Edits to a two-helix minibinder against a YokE-like PH domain

The site on this YokE-like PH domain-containing protein, from a Chloroflexota bacterium, posed a mixed chemical problem. Its loops offered leucine, proline and aromatic side chains to bury, but lysines and arginines lay among them, and covering a charge without supplying a partner is costly. Every judgment of binding here, like every structure, came from computation rather than experiment.

Target sequence: MALQDRIKKAVTPLLEPGEVIDVATVAAVGKVSTRRQIATVAVTAILSAGTVTAVTYSPKRPVVLTNRRLLFLDANEITGRPLEKLVGVLNREGLRAQRQRALLWLKYDLIDSTGAPVVRLSFPVPNRSAGHQIAAVLGLLGSS

Starting binder, 64 residues: GLVLALAIIFEGIEYEILRNIEMYTRLAKKYGSKFYKDMAKIFEEAYEEFDKFEDKVDKLLLNQ

Backbone model:
Amino acid sequence: MALQDRIKKAVTPLLEPGEVIDVATVAAVGKVSTRRQIATVAVTAILSAGTVTAVTYSPKRPVVLTNRRLLFLDANEITGRPLEKLVGVLNREGLRAQRQRALLWLKYDLIDSTGAPVVRLSFPVPNRSAGHQIAAVLGLLGSS
Amino acid sequence: GLVLALAIIFEGIEYEILRNIEMYTRLAKKYGSKFYKDMAKIFEEAYEEFDKFEDKVDKLLLNQ
Repeated sequence: MALQDRIKKAVTPLLEPGEVIDVATVAAVGKVSTRRQIATVAVTAILSAGTVTAVTYSPKRPVVLTNRRLLFLDANEITGRPLEKLVGVLNREGLRAQRQRALLWLKYDLIDSTGAPVVRLSFPVPNRSAGHQIAAVLGLLGSS
Repeated sequence: GLVLALAIIFEGIEYEILRNIEMYTRLAKKYGSKFYKDMAKIFEEAYEEFDKFEDKVDKLLLNQ
């Protein structure tokens, strides 16, 4: 079973009625530039209503974009197998992607509707196509 | 070539910085330890500085 199929299987019980998976992949999760870092933590915590806390740094995080949300799944520390547990949730509405320069990884900073940086997603070479798909679905900053 | 080798090295460094942030953050939460919290912060600062370093290298390569 391919990793993307494992991620889709793990996230399926976590979906809301009518929620549809657009993209499932793995990305490194980091912070957006230091200029606006304070707002990122507060926004992520607010959007994580109920059981999910702020999105945290990770070198290898299962990520799922749906028609409603951007979901960050827990994973086994050793095997990387995705678990049926969310460790971060962002509302898709209002998020825009801003491409960042990088030597090899594809990097997108996600910016909320207030202009606040939320997270940086970095996609290794095998996952670049999924990274571009996420950015295309969300929309590039300044394209509206 | 040299640019690809450099890119692989830089990605490895960034990966390890992120891994250490994740590890020390988890340990700090589990044990409530100031040491682990301080270590996580040190690696977060390293991430920021490495991003600046990468930007400088990227600009130099664009002038080729």

In the starting model, the binder's helix 1 ran from the target's Leu103 and Trp105 to its Tyr57, Ser58 and Pro59. Helix 2 presented acidic side chains to the target's Lys31, Arg101, Lys107 and Arg120. Each round edited the template, meaning the best design so far, and was compared with it. Edited residues always belong to the binder.

Round 1. Thr25 to Met replaced a helix 1 residue that had no steady hold on the target. The edit was predicted to be strongly advantageous, and this design became the template. Met25 packed on target Tyr57, probably because its longer, flexible side chain reached a ring that threonine could not. Contacts also rearranged at the far end of the helix, where binder Glu11 gained target Pro124.

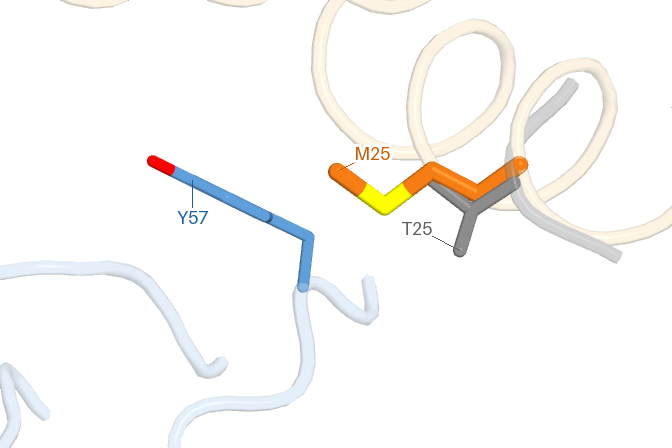
Thr25 to Met beside target Tyr57, with the old side chain gray, the new one orange and target residues blue. In every panel, a dashed line is a polar contact in that particular model; the description keeps to bonds found in a majority of the models.

Round 2. Tyr47 to Trp and Asp58 to Glu both altered helix 2. Tyr47 had packed on target Tyr57, while Asp58 had hydrogen-bonded to the target backbone from Ala102 to Leu104. The pair was predicted to be severely damaging. The binder shifted, leaving Trp47 against target Gly30 and Lys31, and Glu58 touching only target Leu103. Either larger side chain might have forced the move.

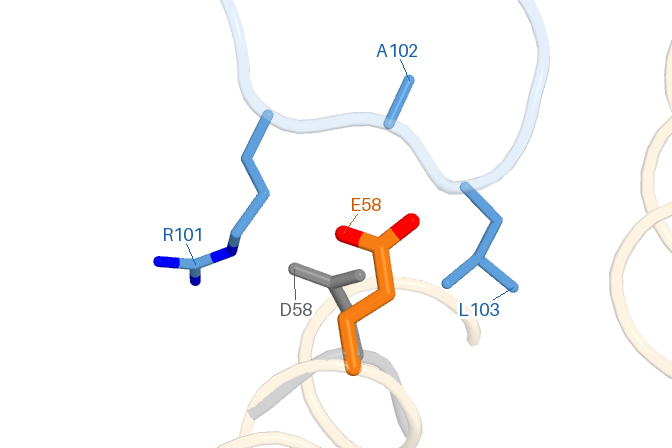
Overlay of Asp58 to Glu near target Arg101, Ala102 and Leu103.

Round 3. Glu11 to Arg, Leu18 to Ile and Asp55 to Tyr came together. Their respective target partners had been Trp105 and Pro124, the Tyr57 to Pro59 stretch, and Arg101. The prediction was heavily damaging, with no reliable placement of the binder. Adding positive charge near a basic surface and reshaping a central leucine were both plausible causes, but neither was isolated.

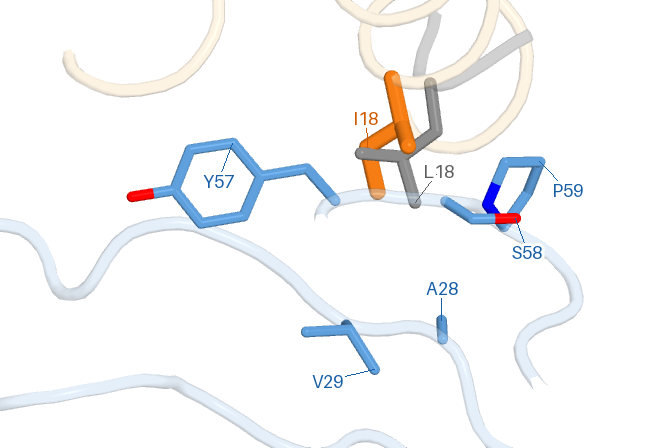
Leu18 to Ile near target Tyr57, Ser58 and Pro59.

Round 4. Glu44 to Ala and Glu54 to Asp shortened two helix 2 side chains. Glu44 had engaged target Lys31 and Tyr57, and Glu54 had formed salt bridges with target Arg101 and Lys107. These edits were predicted to be very damaging, and the binding mode became uncertain. Alanine may have left Tyr57 uncovered, or aspartate may have fallen short of its partners despite keeping the charge.

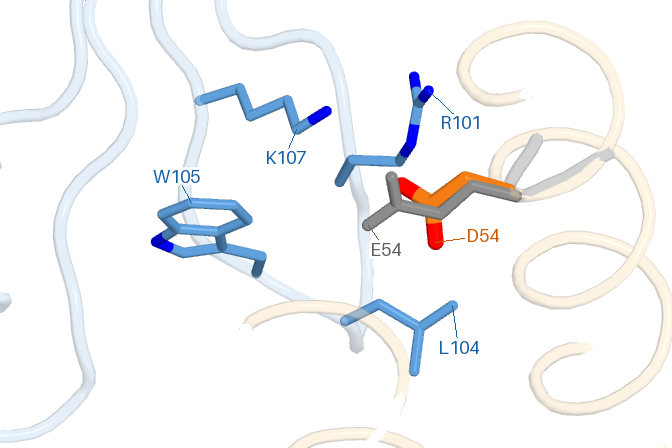
Overlay of Glu54 to Asp near target Arg101 and Lys107.

Round 5. Ala7 to Leu enlarged a helix 1 residue that had rested on target Leu104. Even alone, it was predicted to be severely damaging, and no dependable complex emerged. A hydrophobic neighbor does not guarantee spare room: alanine probably let the helix sit closer to this loop than leucine could.

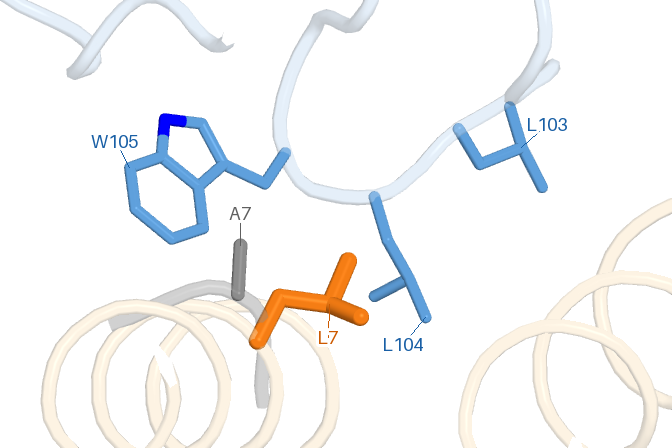
Overlay of Ala7 to Leu near target Leu103, Leu104 and Trp105.

Round 6. Arg19 to His changed a residue that had grazed target Pro59, and Glu48 to Arg changed one that had packed on target Thr34. The combination was predicted to be highly damaging, leaving the binder's position unresolved. Reversing a charge near target Lys31 was a possible cause, though the histidine could not be cleared.

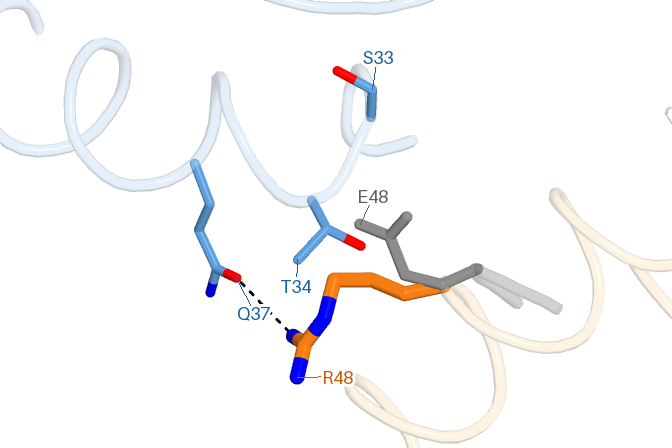
Glu48 to Arg near target Ser33, Thr34 and Gln37.

Round 7. Glu54 to Tyr replaced the acid that had paired with target Arg101 and Lys107. This was predicted to be damaging. Tyr54 packed on target Ala102 and Leu103 and hydrogen-bonded to the latter's backbone, but these contacts apparently did not repay the lost salt bridges.

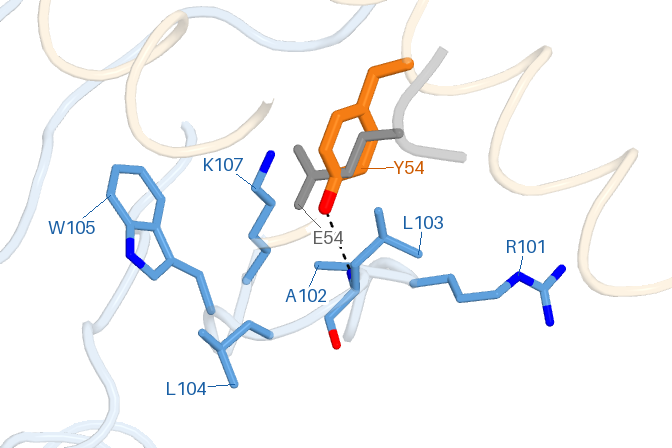
Glu54 to Tyr among target Arg101, Ala102, Leu103 and Lys107.

Round 8. Asp58 to Trp removed the carboxylate that had bonded to the target backbone from Ala102 to Leu104. It was predicted to be tolerated, with no real gain, so the template stayed. The binder shifted and Trp58 lay against target Arg101, a common partner for an aromatic ring. The backbone hydrogen bonds thus seemed replaceable, and their loss alone was unlikely to explain round 2.

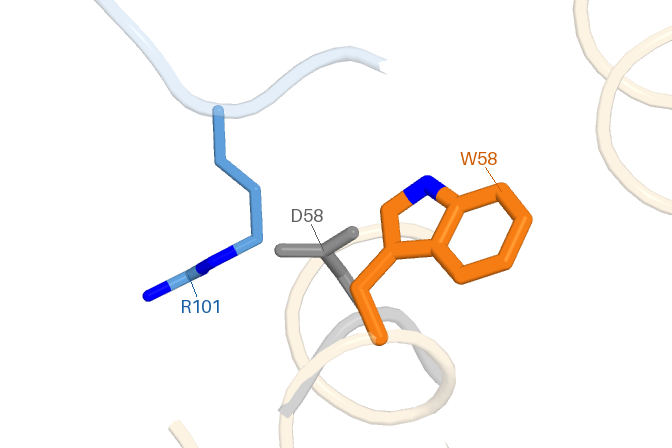
Overlay of Asp58 to Trp beside target Arg101.

Round 9. Glu11 to Phe put an aromatic ring where the acid had packed on target Trp105 and Pro124. The edit was predicted to be damaging. Phe11 kept both partners, but binder Leu18, Met25 and Tyr47 all lost target Tyr57. A reasonable local match may therefore have disturbed packing farther along the interface.

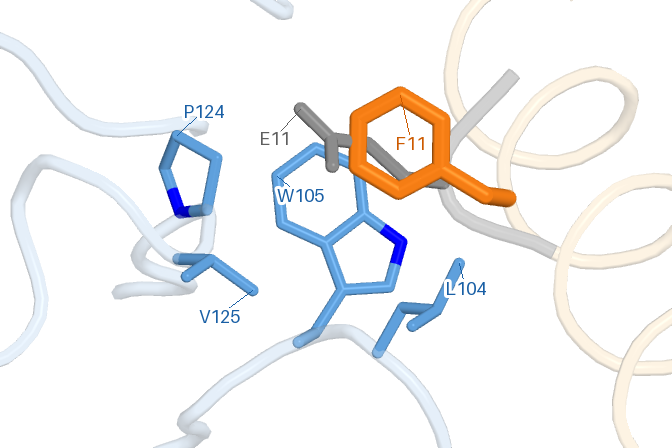
Glu11 to Phe near target Leu104, Trp105 and Pro124.

Round 10. Glu14 to Met altered a helix 1 residue that had packed on target Trp105 and formed a salt bridge with target Lys107. The change was predicted to be severely damaging. Met14 made no lasting contact, and binder Asp51 lost its hold on target Arg101. Methionine has a similar reach to glutamate, which suggested that the carboxylate was what mattered.

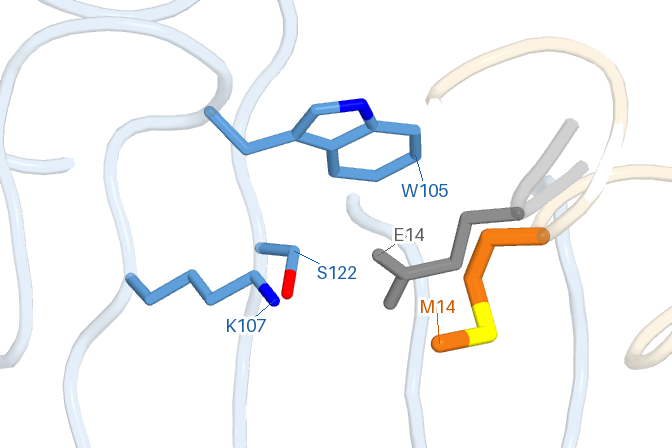
Glu14 to Met near target Trp105, Lys107 and Ser122.

Round 11. Glu44 to Asp, Glu48 to Gln and Leu61 to Gln were combined on helix 2. Glu44 had engaged target Lys31 and Tyr57, Glu48 target Thr34, and Leu61 target Leu104. The set was predicted to be very damaging, and the binder could not be placed with confidence. Shorter reach, lost charge and weaker hydrophobic packing could each have contributed.

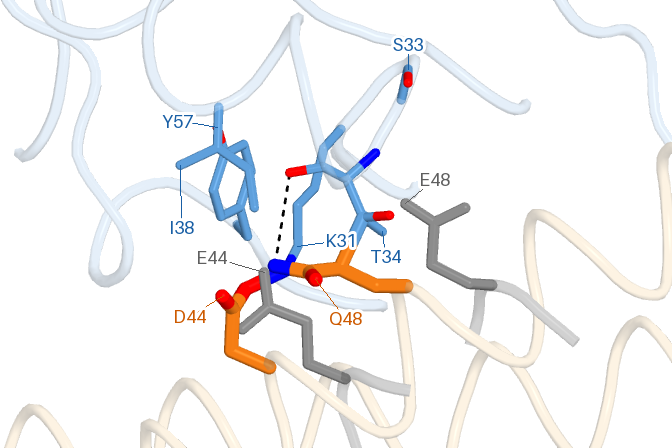
Glu44 to Asp and Glu48 to Gln near target Lys31, Thr34 and Tyr57.

Round 12. Arg19 to Trp, Glu54 to Tyr and Val57 to Asp replaced, respectively, a light touch on target Pro59, salt bridges with target Arg101 and Lys107, and packing on target Leu104. Together they were predicted to be heavily damaging, with no trustworthy arrangement. Tyr54 had cost less alone, so the bulky tryptophan or the charge beside Leu104 probably added to the loss.

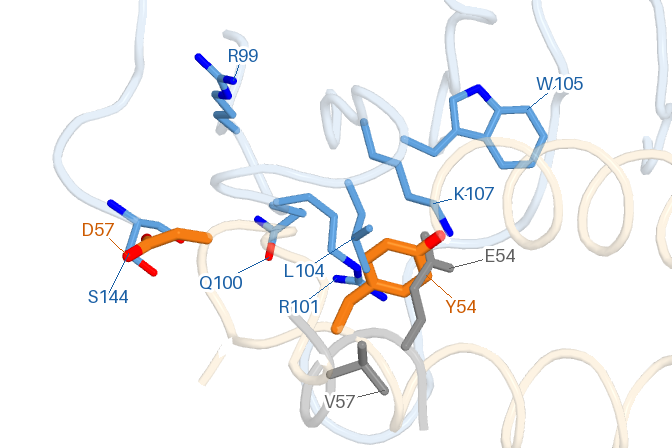
Overlay of Glu54 to Tyr and Val57 to Asp near target Arg101, Leu104 and Lys107.

Round 13. Glu11 to Phe was paired with Asp55 to Gln. Glu11 had packed on target Trp105 and Pro124, and Asp55 had formed a salt bridge with target Arg101. The pair was predicted to be advantageous and was carried into the template. Phe11 now covered target Leu104 as well, Gln55 hydrogen-bonded to the backbone of target Arg101, and binder Glu14 gained a hydrogen bond to target Trp105. Only Gln55 distinguished this design from round 9, so it may have let the ring seat better. It was never tried without Phe11.

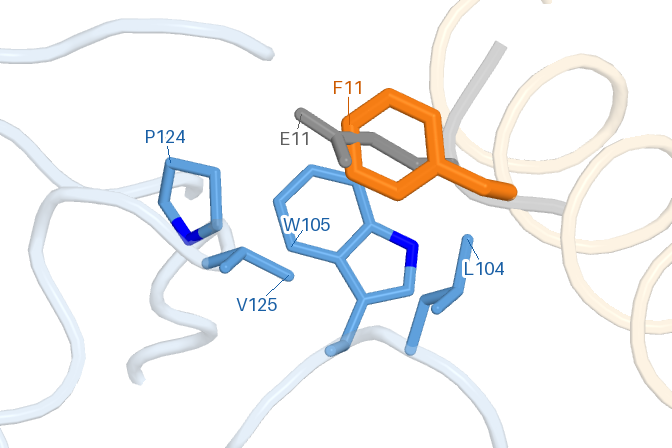
Glu11 to Phe beside target Leu104, Trp105, Pro124 and Val125.

Round 14. Glu14 to Lys, Ile21 to Leu and Tyr47 to Ser came next. Glu14 had held target Trp105 and Lys107, while the other two had packed on target Tyr57, with Tyr47 also covering target Gly30 and Lys31. The prediction was severely damaging, and no credible complex formed. Lysine facing Lys107 would be expected to repel, although lost packing could also have been responsible.

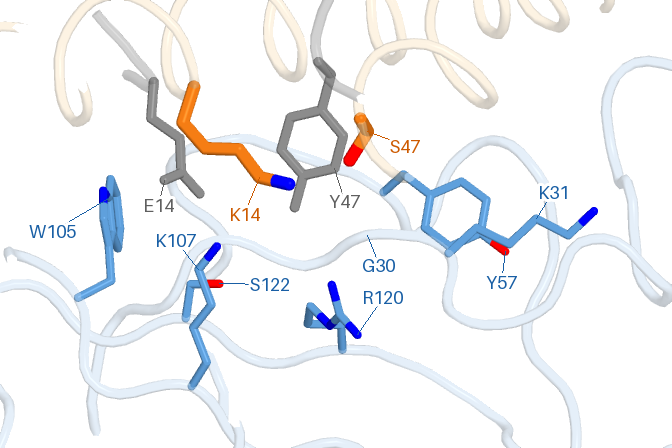
Glu14 to Lys and Tyr47 to Ser near target Lys31, Tyr57, Trp105 and Lys107.

Round 15. Tyr47 to Ala removed the ring lying on target Gly30, Lys31 and Tyr57, and Gln55 to Asn shortened the residue bonded to the backbone of target Arg101. These edits were predicted to be highly damaging, leaving the binder's placement in doubt. Alanine probably left a gap, and asparagine may not have reached its partner.

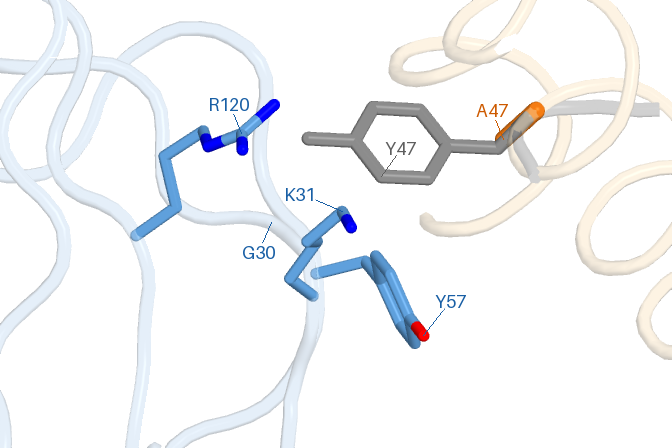
Overlay of Tyr47 to Ala near target Gly30, Lys31 and Tyr57.

Round 16. Ala7 to Val, Glu14 to Tyr and Asp58 to Met were made together. Ala7 had touched target Leu103 and Leu104, Glu14 target Trp105 and Lys107, and Asp58 the target loop from Arg101 to Leu103. The trio was predicted to be very damaging, without a dependable binding mode. Enlarging position 7 and neutralizing position 14 had each been costly alone, making them the likelier causes.

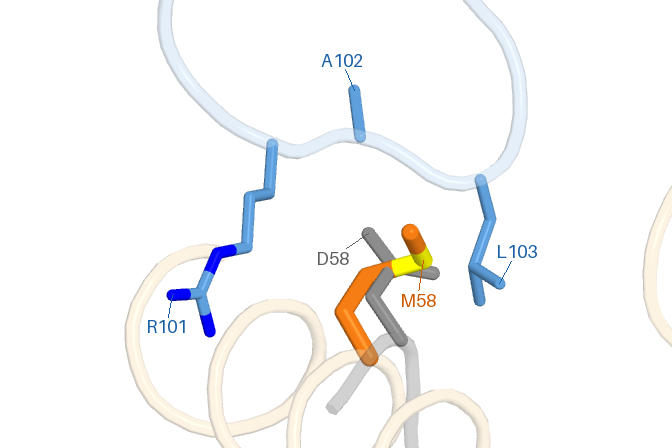
Asp58 to Met near target Arg101, Ala102 and Leu103.

Round 17. Phe11 to Ile and Glu22 to Ile both altered helix 1. Phe11 had covered target Leu104, Trp105 and Pro124, while Glu22 had hydrogen-bonded to target Ser58 and paired with target Arg61. The result was predicted to be severely damaging, and the binder had no settled position. Isoleucine could supply neither a flat ring nor those polar bonds, so either loss might have sufficed.

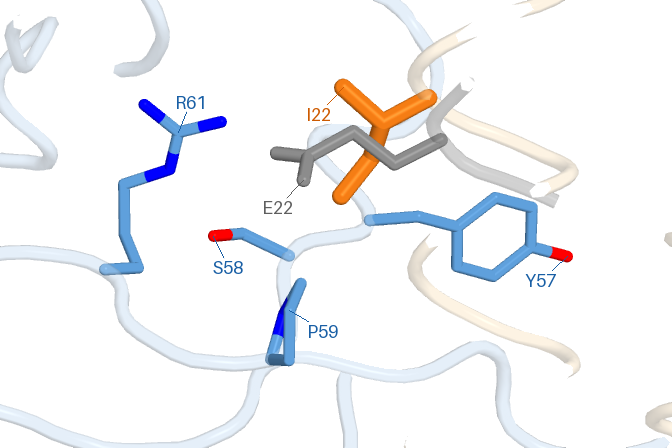
Glu22 to Ile near target Ser58, Pro59 and Arg61.

Round 18. Tyr15 to Phe accompanied Asp58 to Glu. Tyr15 had packed on target Pro59 and Trp105, and Asp58 had lain along target Arg101 to Leu103, bonding to the Ala102 backbone. This pairing was predicted to be damaging. Phe15 kept only Pro59, Glu58 bonded to the Leu103 backbone instead, and binder Phe11 lost target Pro124. These small losses did not show which edit was responsible.

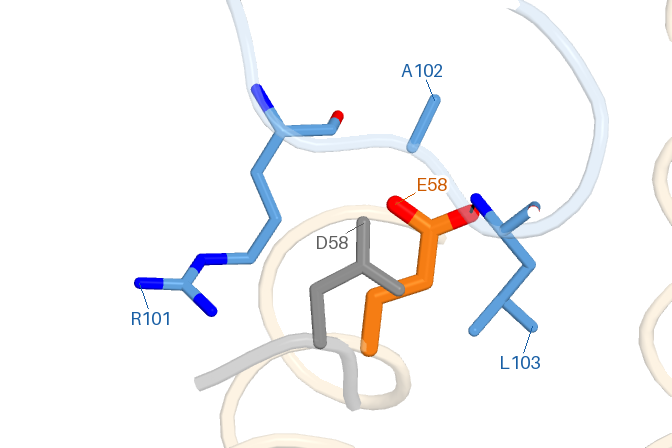
Asp58 to Glu beside target Arg101, Ala102 and Leu103.

Round 19. Tyr15 to Phe was combined with Glu44 to Ile and Gln64 to Asp. Tyr15 had touched target Pro59 and Trp105, Glu44 had packed on and hydrogen-bonded to target Tyr57, and the terminal Gln64 had no stable partner. The set was predicted to be advantageous and became the template. Phe15 packed on target Pro59 and Lys60, Ile44 kept Tyr57 covered, and Asp64 formed a salt bridge with target Arg101. Binder Met25 now lay on target Ala54 and Val55. Hydrophobic cover and a new charge pair plausibly helped, though no edit could be credited separately.

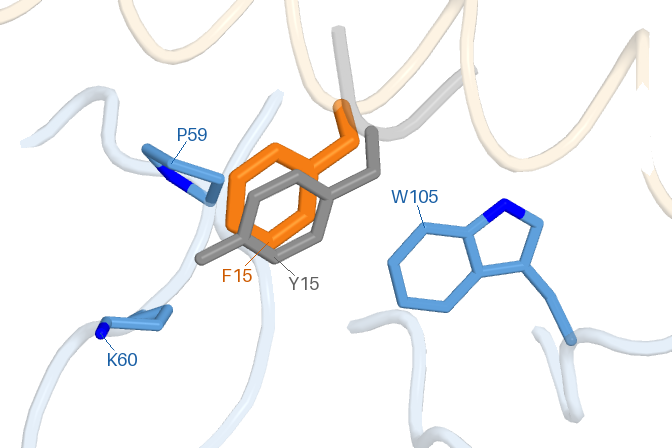
Tyr15 to Phe near target Pro59, Lys60 and Trp105.

The round 19 design was the best overall, with a confidently modelled interface and far better predicted binding than the start. It carried Phe11, Phe15, Met25, Ile44, Gln55 and Asp64.

Final binder: GLVLALAIIFFGIEFEILRNIEMYMRLAKKYGSKFYKDMAKIFIEAYEEFDKFEQKVDKLLLND

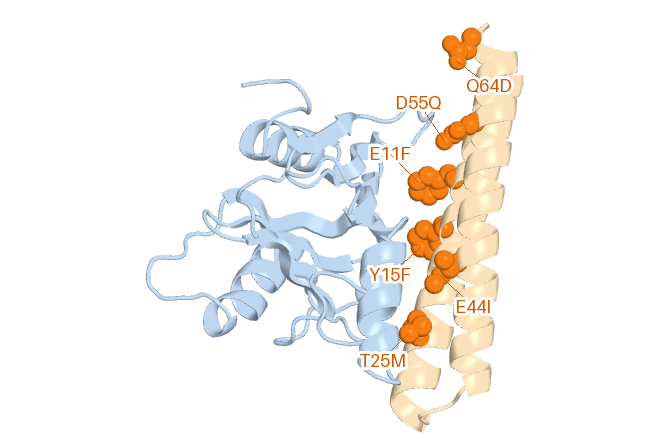
The final complex, with the target pale blue, the binder pale orange and side chains that differ from the start as orange spheres.

The predictions favored hydrophobic cover over two target patches. Around the target's Ala54 to Pro59, the binder used Phe15, Leu18, Ile21, Met25 and Ile44, with Tyr47 on nearby target Gly30 and Lys31. Methionine at 25 was the clearest single gain. Against the target's Leu103 to Trp105, the models preferred a small alanine at binder position 7, and favored Phe11 only in company with Gln55, although that glutamine had no steady contact in the final model.

The predictions also favored acids opposite the target's basic residues. The best evidence was for binder Glu14 and Glu54, both facing target Lys107. Less directly supported were binder Glu22 at target Arg61, Glu48 and Asp51 at target Lys31, Asp51 at target Arg120, and Asp64 at target Arg101. Binder position 58 was more forgiving, accepting tryptophan. The computed results argued against bulk at position 7 and against removing the charge at 14 or 54. From combined edits only, they also cautioned against replacing Tyr47 or turning interface acids into bases.